Q: The target is a relaxase/mobilization nuclease domain-containing protein from Streptococcus suis, and the binder is a 65-residue minibinder. How does the starting design sit on the target?
Target sequence: NKQGAYSWKSELKEYVEQALTSSVRSSEDFIANLQALGVQVKHRTRQGEPIYLYEFVGQDGKTHKAKDYKLGGTAYERQHLLEKIQEVVRSTS
Starting binder sequence: MTRLEIIAALKTIVKAQFEIIDTQEEQTSPEDDKKQKAIFISKEKTLDAIFAILAQLEAEVRAAQ

Here is the predicted structure of the unmutated complex.
Amino acid sequence: NKQGAYSWKSELKEYVEQALTSSVRSSEDFIANLQALGVQVKHRTRQGEPIYLYEFVGQDGKTHKAKDYKLGGTAYERQHLLEKIQEVVRSTS
Amino acid sequence: MTRLEIIAALKTIVKAQFEIIDTQEEQTSPEDDKKQKAIFISKEKTLDAIFAILAQLEAEVRAAQ
Repeated sequence: NKQGAYSWKSELKEYVEQALTSSVRSSEDFIANLQALGVQVKHRTRQGEPIYLYEFVGQDGKTHKAKDYKLGGTAYERQHLLEKIQEVVRSTS
Repeated sequence: MTRLEIIAALKTIVKAQFEIIDTQEEQTSPEDDKKQKAIFISKEKTLDAIFAILAQLEAEVRAAQ
């Protein structure tokens, strides 16, 4: 119930949202947008499924790492993000 | 306990182990990252293998009902 407190996961979620709101048409575009924001994206596997591992230096000056499914449930999972990108691609074709 | 209840309990244990590993990786310093990355990946592969076995067993139990 704390408000206004710094959270590096909140900062990372903002970067993920910013990376998706540009003219993204592929996972490569999304990853490039994240890299431009200072977020490195590594590929890992969990329960047989590919996932993203994000790494960045937060506003607290510390290096943080987080797997996509740890950010905010299904909304931030790699597969959900890819489905959103494909939906945009289909809607513009 | 039924076979499905045993499988569910084992899945819960596996999920708890993933959470422990995730927390440990989030707390790993950059200096220690090289050594720890291989350990985390090895643990994750082991848990993935166990989870796959549990998923197969669950499917077989449900098909037999």

A: Two binder helices supply nearly all the contacts, and they face a strongly basic patch of the target. On helix 1, E19 pairs with target K70, D22 with K67 and Y69, E25 with R44 and K67, and E26 with K9 while also touching W8. On helix 2, D33 pairs with K65, and E44 with R44 and K67. Near the target's Q47 loop, binder F18, D48 and F51 make closer-packed contacts, and P30, between the helices, rests on T63. One feature stands out: binder K37 lies near target K42, positive facing positive. Both the structures and the binding effects discussed here are computed, not measured, and they may be wrong.

Q: Take E25 in helix 1, which forms salt bridges with target R44 and K67. What does E25P do?

A: It is computed to be unfavorable, so the baseline stays the starting design. The glutamate's two salt bridges have no replacement, since proline has no charge to offer R44 or K67. Proline also tends to disrupt helices, and the variant is not placed reliably on the target. The likely reason is the lost charge, perhaps with some helix damage.

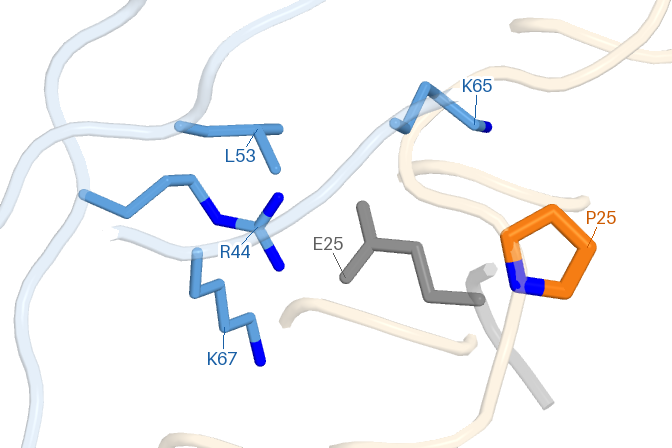
E25P laid onto the earlier design's pose, with the old side chain gray, the new one orange and target residues R44, L53, K65 and K67 blue. Each close-up shows one of several predicted models, with close polar atoms joined by dashes; only those that persist from model to model count as bonds in the text.

Q: F40 is on helix 2, only just within reach of target R44. What about F40Y, which adds a hydroxyl to the ring?

A: Predicted binding is essentially unchanged, and the baseline is kept. The phenylalanine had only a marginal contact with R44, and the tyrosine has no lasting contact with the target. With so little at stake at this position, a small effect is unsurprising.

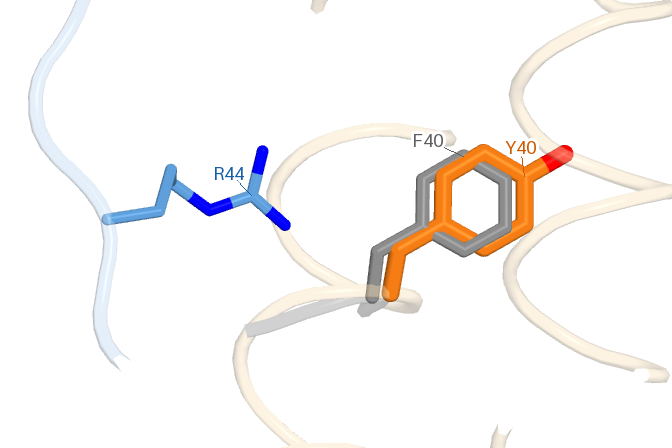
F40Y, shown with target residue R44.

Q: Back at E25, what if the side chain is valine, E25V, which is uncharged but not a proline?

A: The modelled interaction gets weaker, and the starting design remains the baseline. Valine is small and greasy, so the salt bridges to R44 and K67 go, and the predicted placement becomes uncertain. This suggests that losing the negative charge is costly here even without proline's effect on the helix.

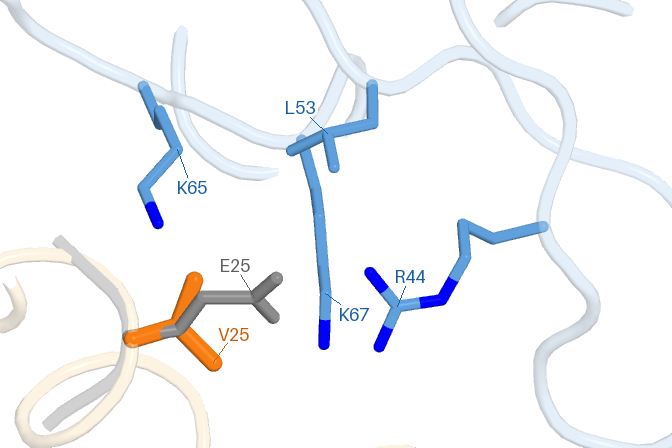
E25V laid onto the earlier design's pose, with target residues R44, L53, K65 and K67.

Q: E44 on helix 2 reaches the same two target residues, R44 and K67. What does E44L do?

A: This variant comes out behind in the prediction, so the change is dropped. Leucine is similar in length to glutamate but has no charge, so it cannot pair with either basic residue. That is the probable cost, though the variant's own contacts cannot be read with confidence.

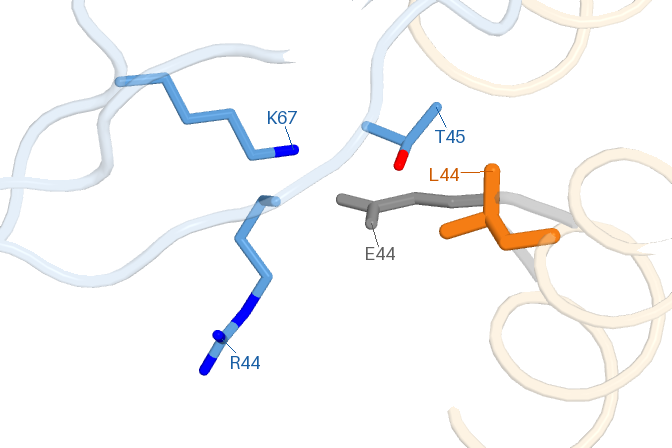
E44L, shown with target residues R44, T45 and K67.

Q: D22 on helix 1 has a salt bridge with target K67, a hydrogen bond to Y69 and packing against K70. What happens with D22R, which reverses the charge?

A: It is expected to hurt, and the baseline does not move. An arginine here would put a positive charge beside K67 and K70, where the aspartate had been attracting one. Repulsion is the likely reason, and no dependable pose emerges for the variant.

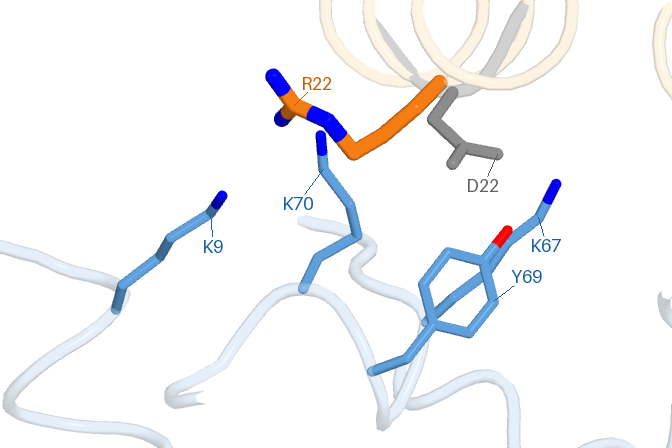
D22R laid onto the earlier design's pose, with target residues K9, K67, Y69 and K70.

Q: Now three changes together: E19Q, E25D and E44L. E19 pairs with target K70, while E25 and E44 both pair with R44 and K67.

A: Predicted binding is weaker, and none of the three is carried forward. Two changes remove a negative charge and the third shortens a charged side chain, so the basic patch probably has less to pair with. E44L is also unfavorable alone; the shares of E19Q and E25D cannot be separated.

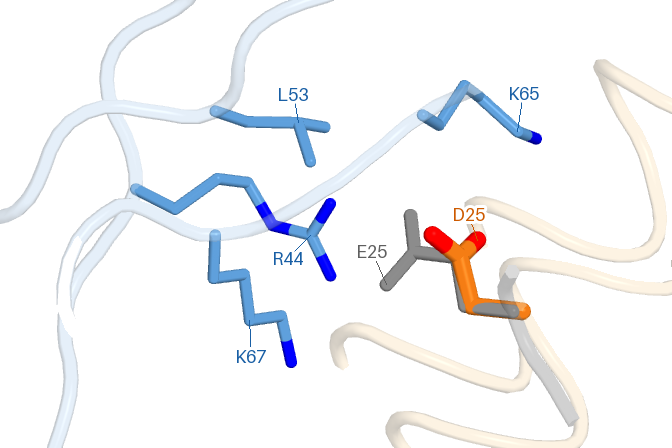
E25D from the triple variant, laid onto the earlier design's pose, with target residues R44, L53, K65 and K67.

Q: E26, on helix 1, pairs with target K9 and lies against W8. Does E26Q, nearly the same shape without the charge, do as well?

A: No, it is computed to be unfavorable, and E26 stays. Glutamine matches glutamate in size and remains polar, so the missing charge opposite K9 is the natural suspect. The model does not settle on a trustworthy position for the variant.

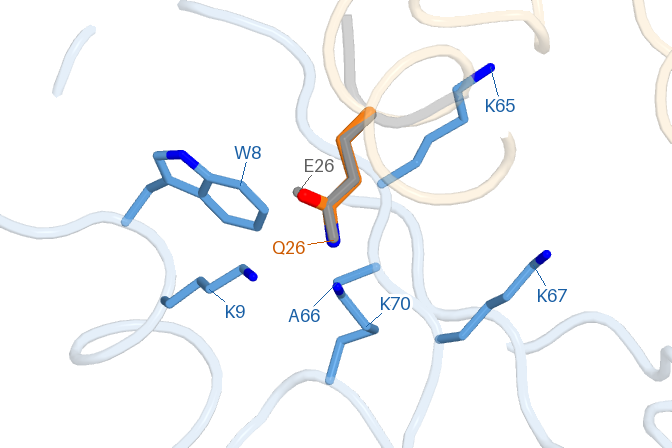
E26Q laid onto the earlier design's pose, with target residues W8, K9, K65, A66, K67 and K70.

Q: E19 has one partner, target K70. What does E19K do on its own?

A: The modelled interaction gets weaker, so the starting design is still the baseline. The change replaces an attractive pair with two lysines, one on each protein. Like charges repel, which is a reasonable explanation, although the variant's contacts are not confidently predicted.

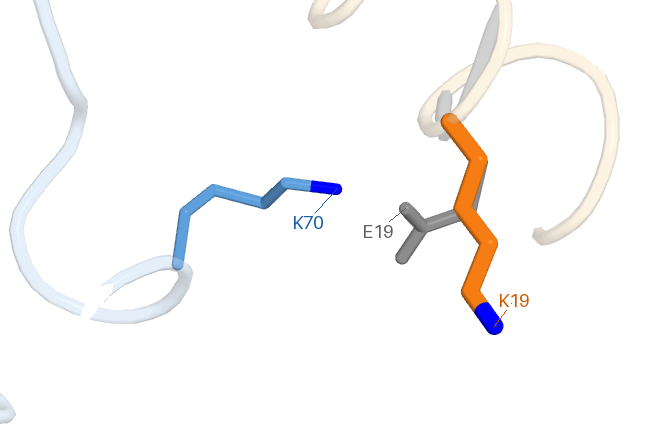
E19K laid onto the earlier design's pose, with target residue K70.

Q: F51 on helix 2 packs against target Q47. What about F51W, a larger aromatic in the same place?

A: It comes out ahead in the prediction and becomes the new baseline. Tryptophan keeps the packing on Q47, so the contact is the same in kind. Its larger surface may cover that side chain better, but the listed contacts do not prove it.

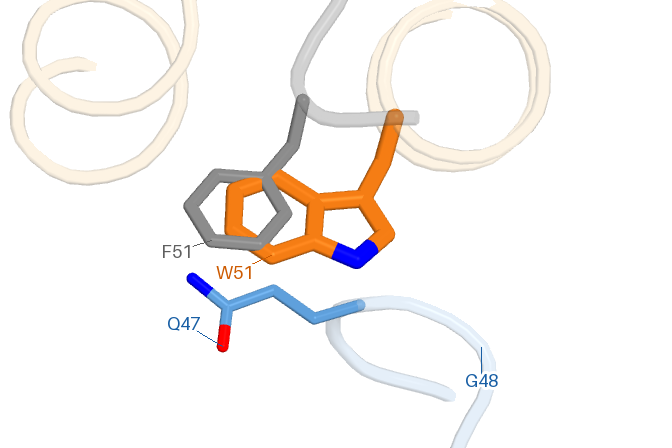
F51W, shown with target residues Q47 and G48.

Q: With W51 in place, return to F40 near target R44. Does a negative charge help there, as F40E?

A: It is expected to hurt, and the W51 baseline stands. The glutamate does not form a salt bridge with R44; it only grazes K65. The contacts do not explain the loss, but they do show that adding an acid near basic residues does not guarantee a useful pair.

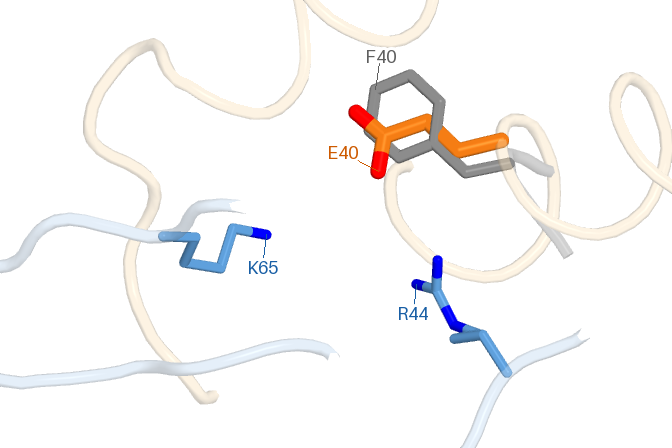
F40E, shown with target residues R44 and K65.

Q: Another triple: E44D, D48Q and W51E. E44 pairs with target R44 and K67, D48 hydrogen-bonds to the backbone of Q47, and W51 packs on the Q47 side chain.

A: Predicted binding is much weaker, and all three changes are dropped. The variant shortens one acid, alters the group facing the Q47 backbone and replaces a large aromatic with a charged chain. Losing the aromatic packing may matter, but the result cannot be assigned to any one change.

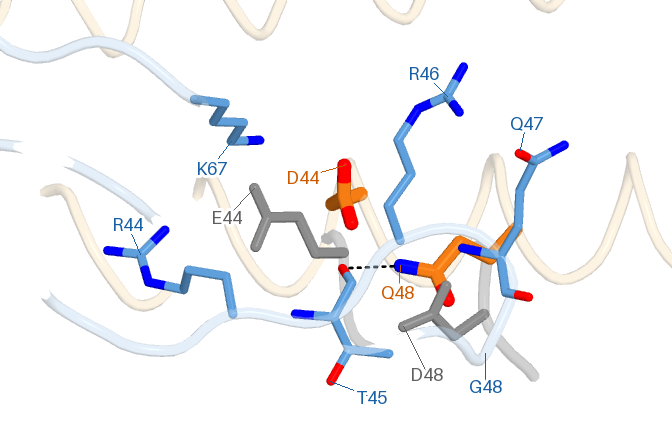
E44D and D48Q from the triple variant, with target residues R44, T45, R46, Q47, G48 and K67.

Q: What if D48 alone changes, as D48N? That swaps the acid for an amide of almost the same size.

A: The change is computed to be favorable, and N48 joins W51 in the baseline. The asparagine side chain keeps the hydrogen bond to the backbone of target Q47, adds one to the backbone of T45 and packs against T45 as well. A neutral, polar amide seems to suit this stretch of backbone better than a charge does.

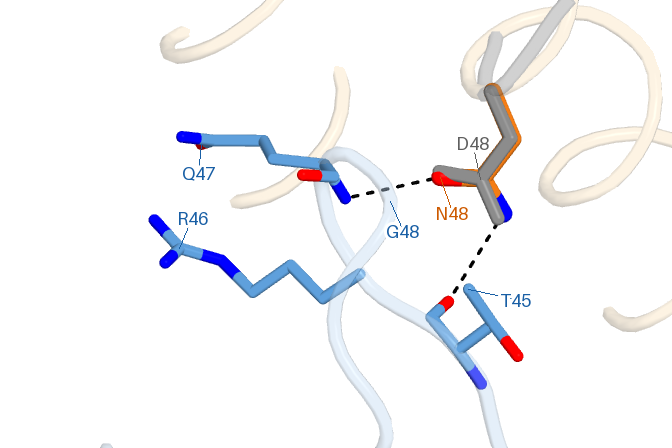
D48N, shown with target residues T45, R46, Q47 and G48.

Q: Next, three changes on helix 1: F18D, D22W and T23W. F18 packs on target R46 and Q47, D22 pairs with K67 and bonds to Y69, and T23 sits at the edge near K70.

A: Together they come out behind in the prediction, so the baseline is unchanged. W22 does gain broad packing over L53, K65, A66, K67 and K70, and binder T28 picks up a hydrogen bond to K65. Against that, D22's polar contacts vanish, E25 loses its bridge to K67, D18 makes only slight contact with R46 and Y69, and W23 finds no stable partner. More packing apparently does not make up for these losses, though the changes cannot be judged separately.

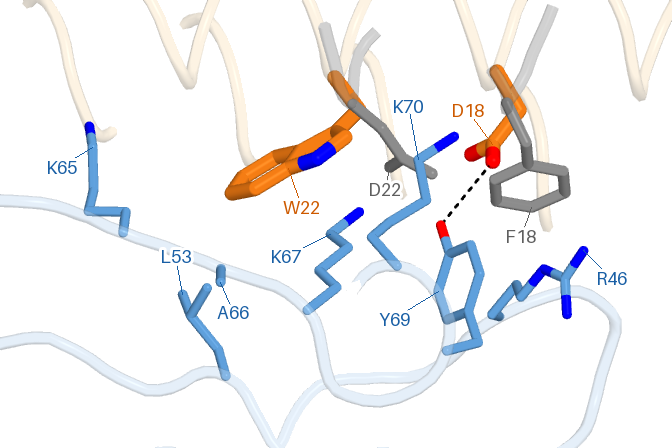
F18D and D22W from the triple variant, with target residues R46, L53, K65, A66, K67, Y69 and K70.

Q: What about K15R, K37D and W51D together? K15 and W51 both pack on target Q47, and K37 faces K42.

A: Predicted binding is far weaker, and the baseline keeps K15, K37 and W51. K37D removes the clash of like charges with K42, yet the set as a whole fails. Giving up the tryptophan's packing on Q47 is one plausible cause, but this variant cannot isolate it.

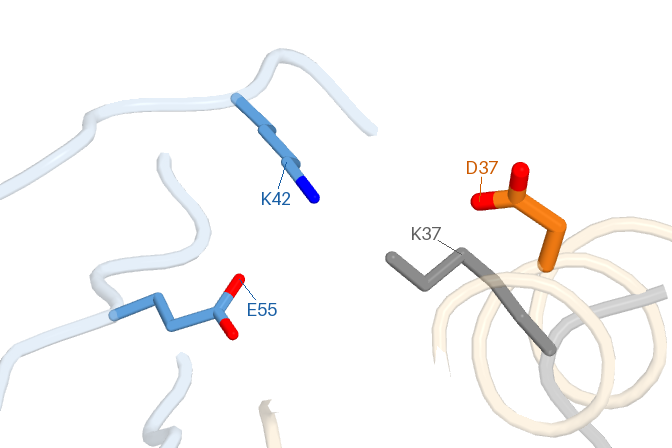
K37D from the triple variant, laid onto the earlier design's pose, with target residues K42 and E55.

Q: E25 has been tried as proline and valine. Does a large aromatic, E25Y, fare differently?

A: It fares badly: the modelled interaction gets much weaker, and E25 is retained. Tyrosine is polar at its tip but normally uncharged, so it cannot replace the salt bridges to R44 and K67. Its bulk may add to the problem, and its placement is uncertain.

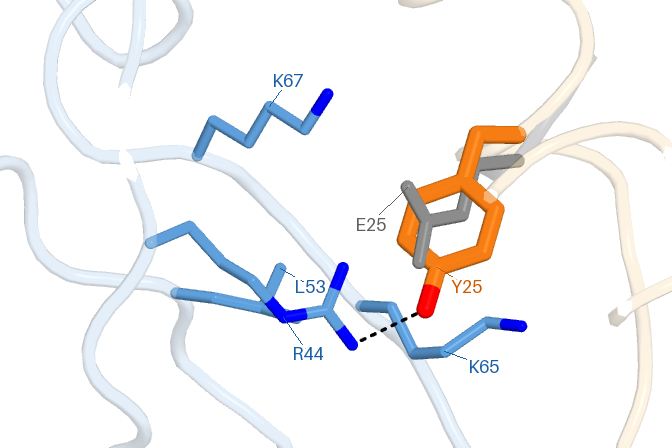
E25Y, shown with target residues R44, L53, K65 and K67.

Q: Now K15D, T23E and K37E together, which turn two lysines and a threonine into acids. K15 packs on target Q47, T23 sits near K70, and K37 faces K42.

A: The variant is expected to help, and all three changes enter the baseline. D15 forms a salt bridge with R46 and a hydrogen bond to Q47. E37 turns the repulsion into salt bridges with K42 and R44. E23 still has only a slight contact with K70, while E26 gains a bridge to K70 and E25 loses its bridge to K67. Better charge matching is the likely theme, but the three contributions are not separated.

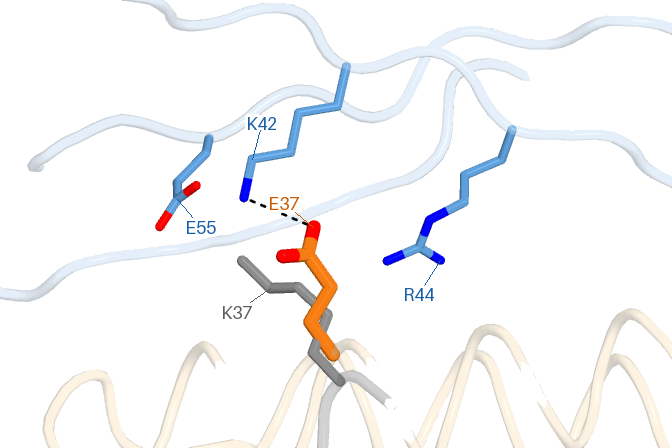
K37E from the triple variant, shown with target residues K42, R44 and E55.

Q: On that baseline, what does E19S do? It swaps the partner of target K70 for a small, neutral side chain.

A: Predicted binding barely shifts, and E19 is kept. The serine has no lasting contact with the target, so the salt bridge to K70 disappears at little apparent cost. E26 also pairs with K70 in this baseline, which may soften the loss.

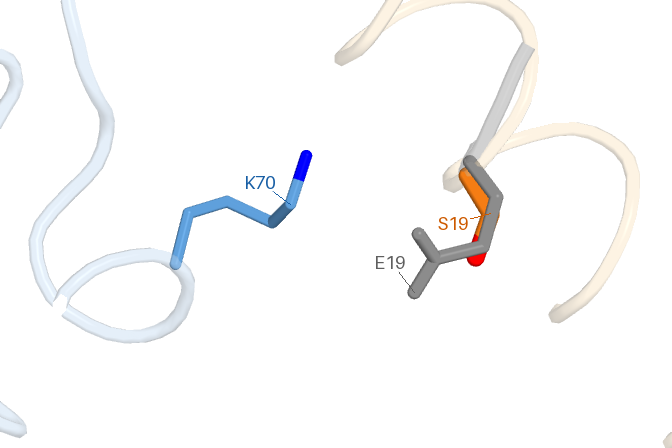
E19S, shown with target residue K70.

Q: Which design is best overall, then, and what does it contain?

A: It is the baseline that carries K15D, T23E, K37E, D48N and F51W, and its predicted binding is far stronger than the starting design's.
Final binder sequence: MTRLEIIAALKTIVDAQFEIIDEQEEQTSPEDDKKQEAIFISKEKTLNAIWAILAQLEAEVRAAQ

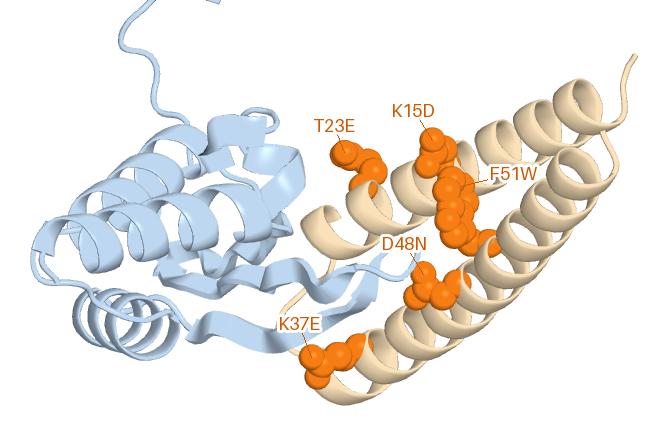
The whole final complex, with the target pale blue, the binder pale orange and the side chains that differ from the start as orange spheres.

Q: What does this target want from a binder?

A: The predictions favor acidic side chains facing its basic patch. E25 and E44, opposite R44 and K67, and E26, opposite K9 and K70, are best left as glutamate: every replacement tried at these positions sits in a weaker variant, though some were tested only in groups. D22 suits K67 and Y69, and reversing its charge is unfavorable. At position 19 an acid looks optional, since serine is about neutral, but lysine is to be avoided beside K70.

Acids at 15 and 37 look promising opposite R46 and K42, with the caution that they were favorable only together with T23E, and that K37D sat in a failed group. Position 40 gains from neither tyrosine nor glutamate.

Around the Q47 loop the needs differ. Position 51 favors a broad aromatic, and both variants with an acid there are much weaker, though other changes came with them. Position 48 favors asparagine, whose side chain can bond to the backbone of T45 and Q47. In short, the predictions favor matching charge where the target is basic, packing an aromatic on Q47, and not assuming that extra bulk or an extra acid will help anywhere else.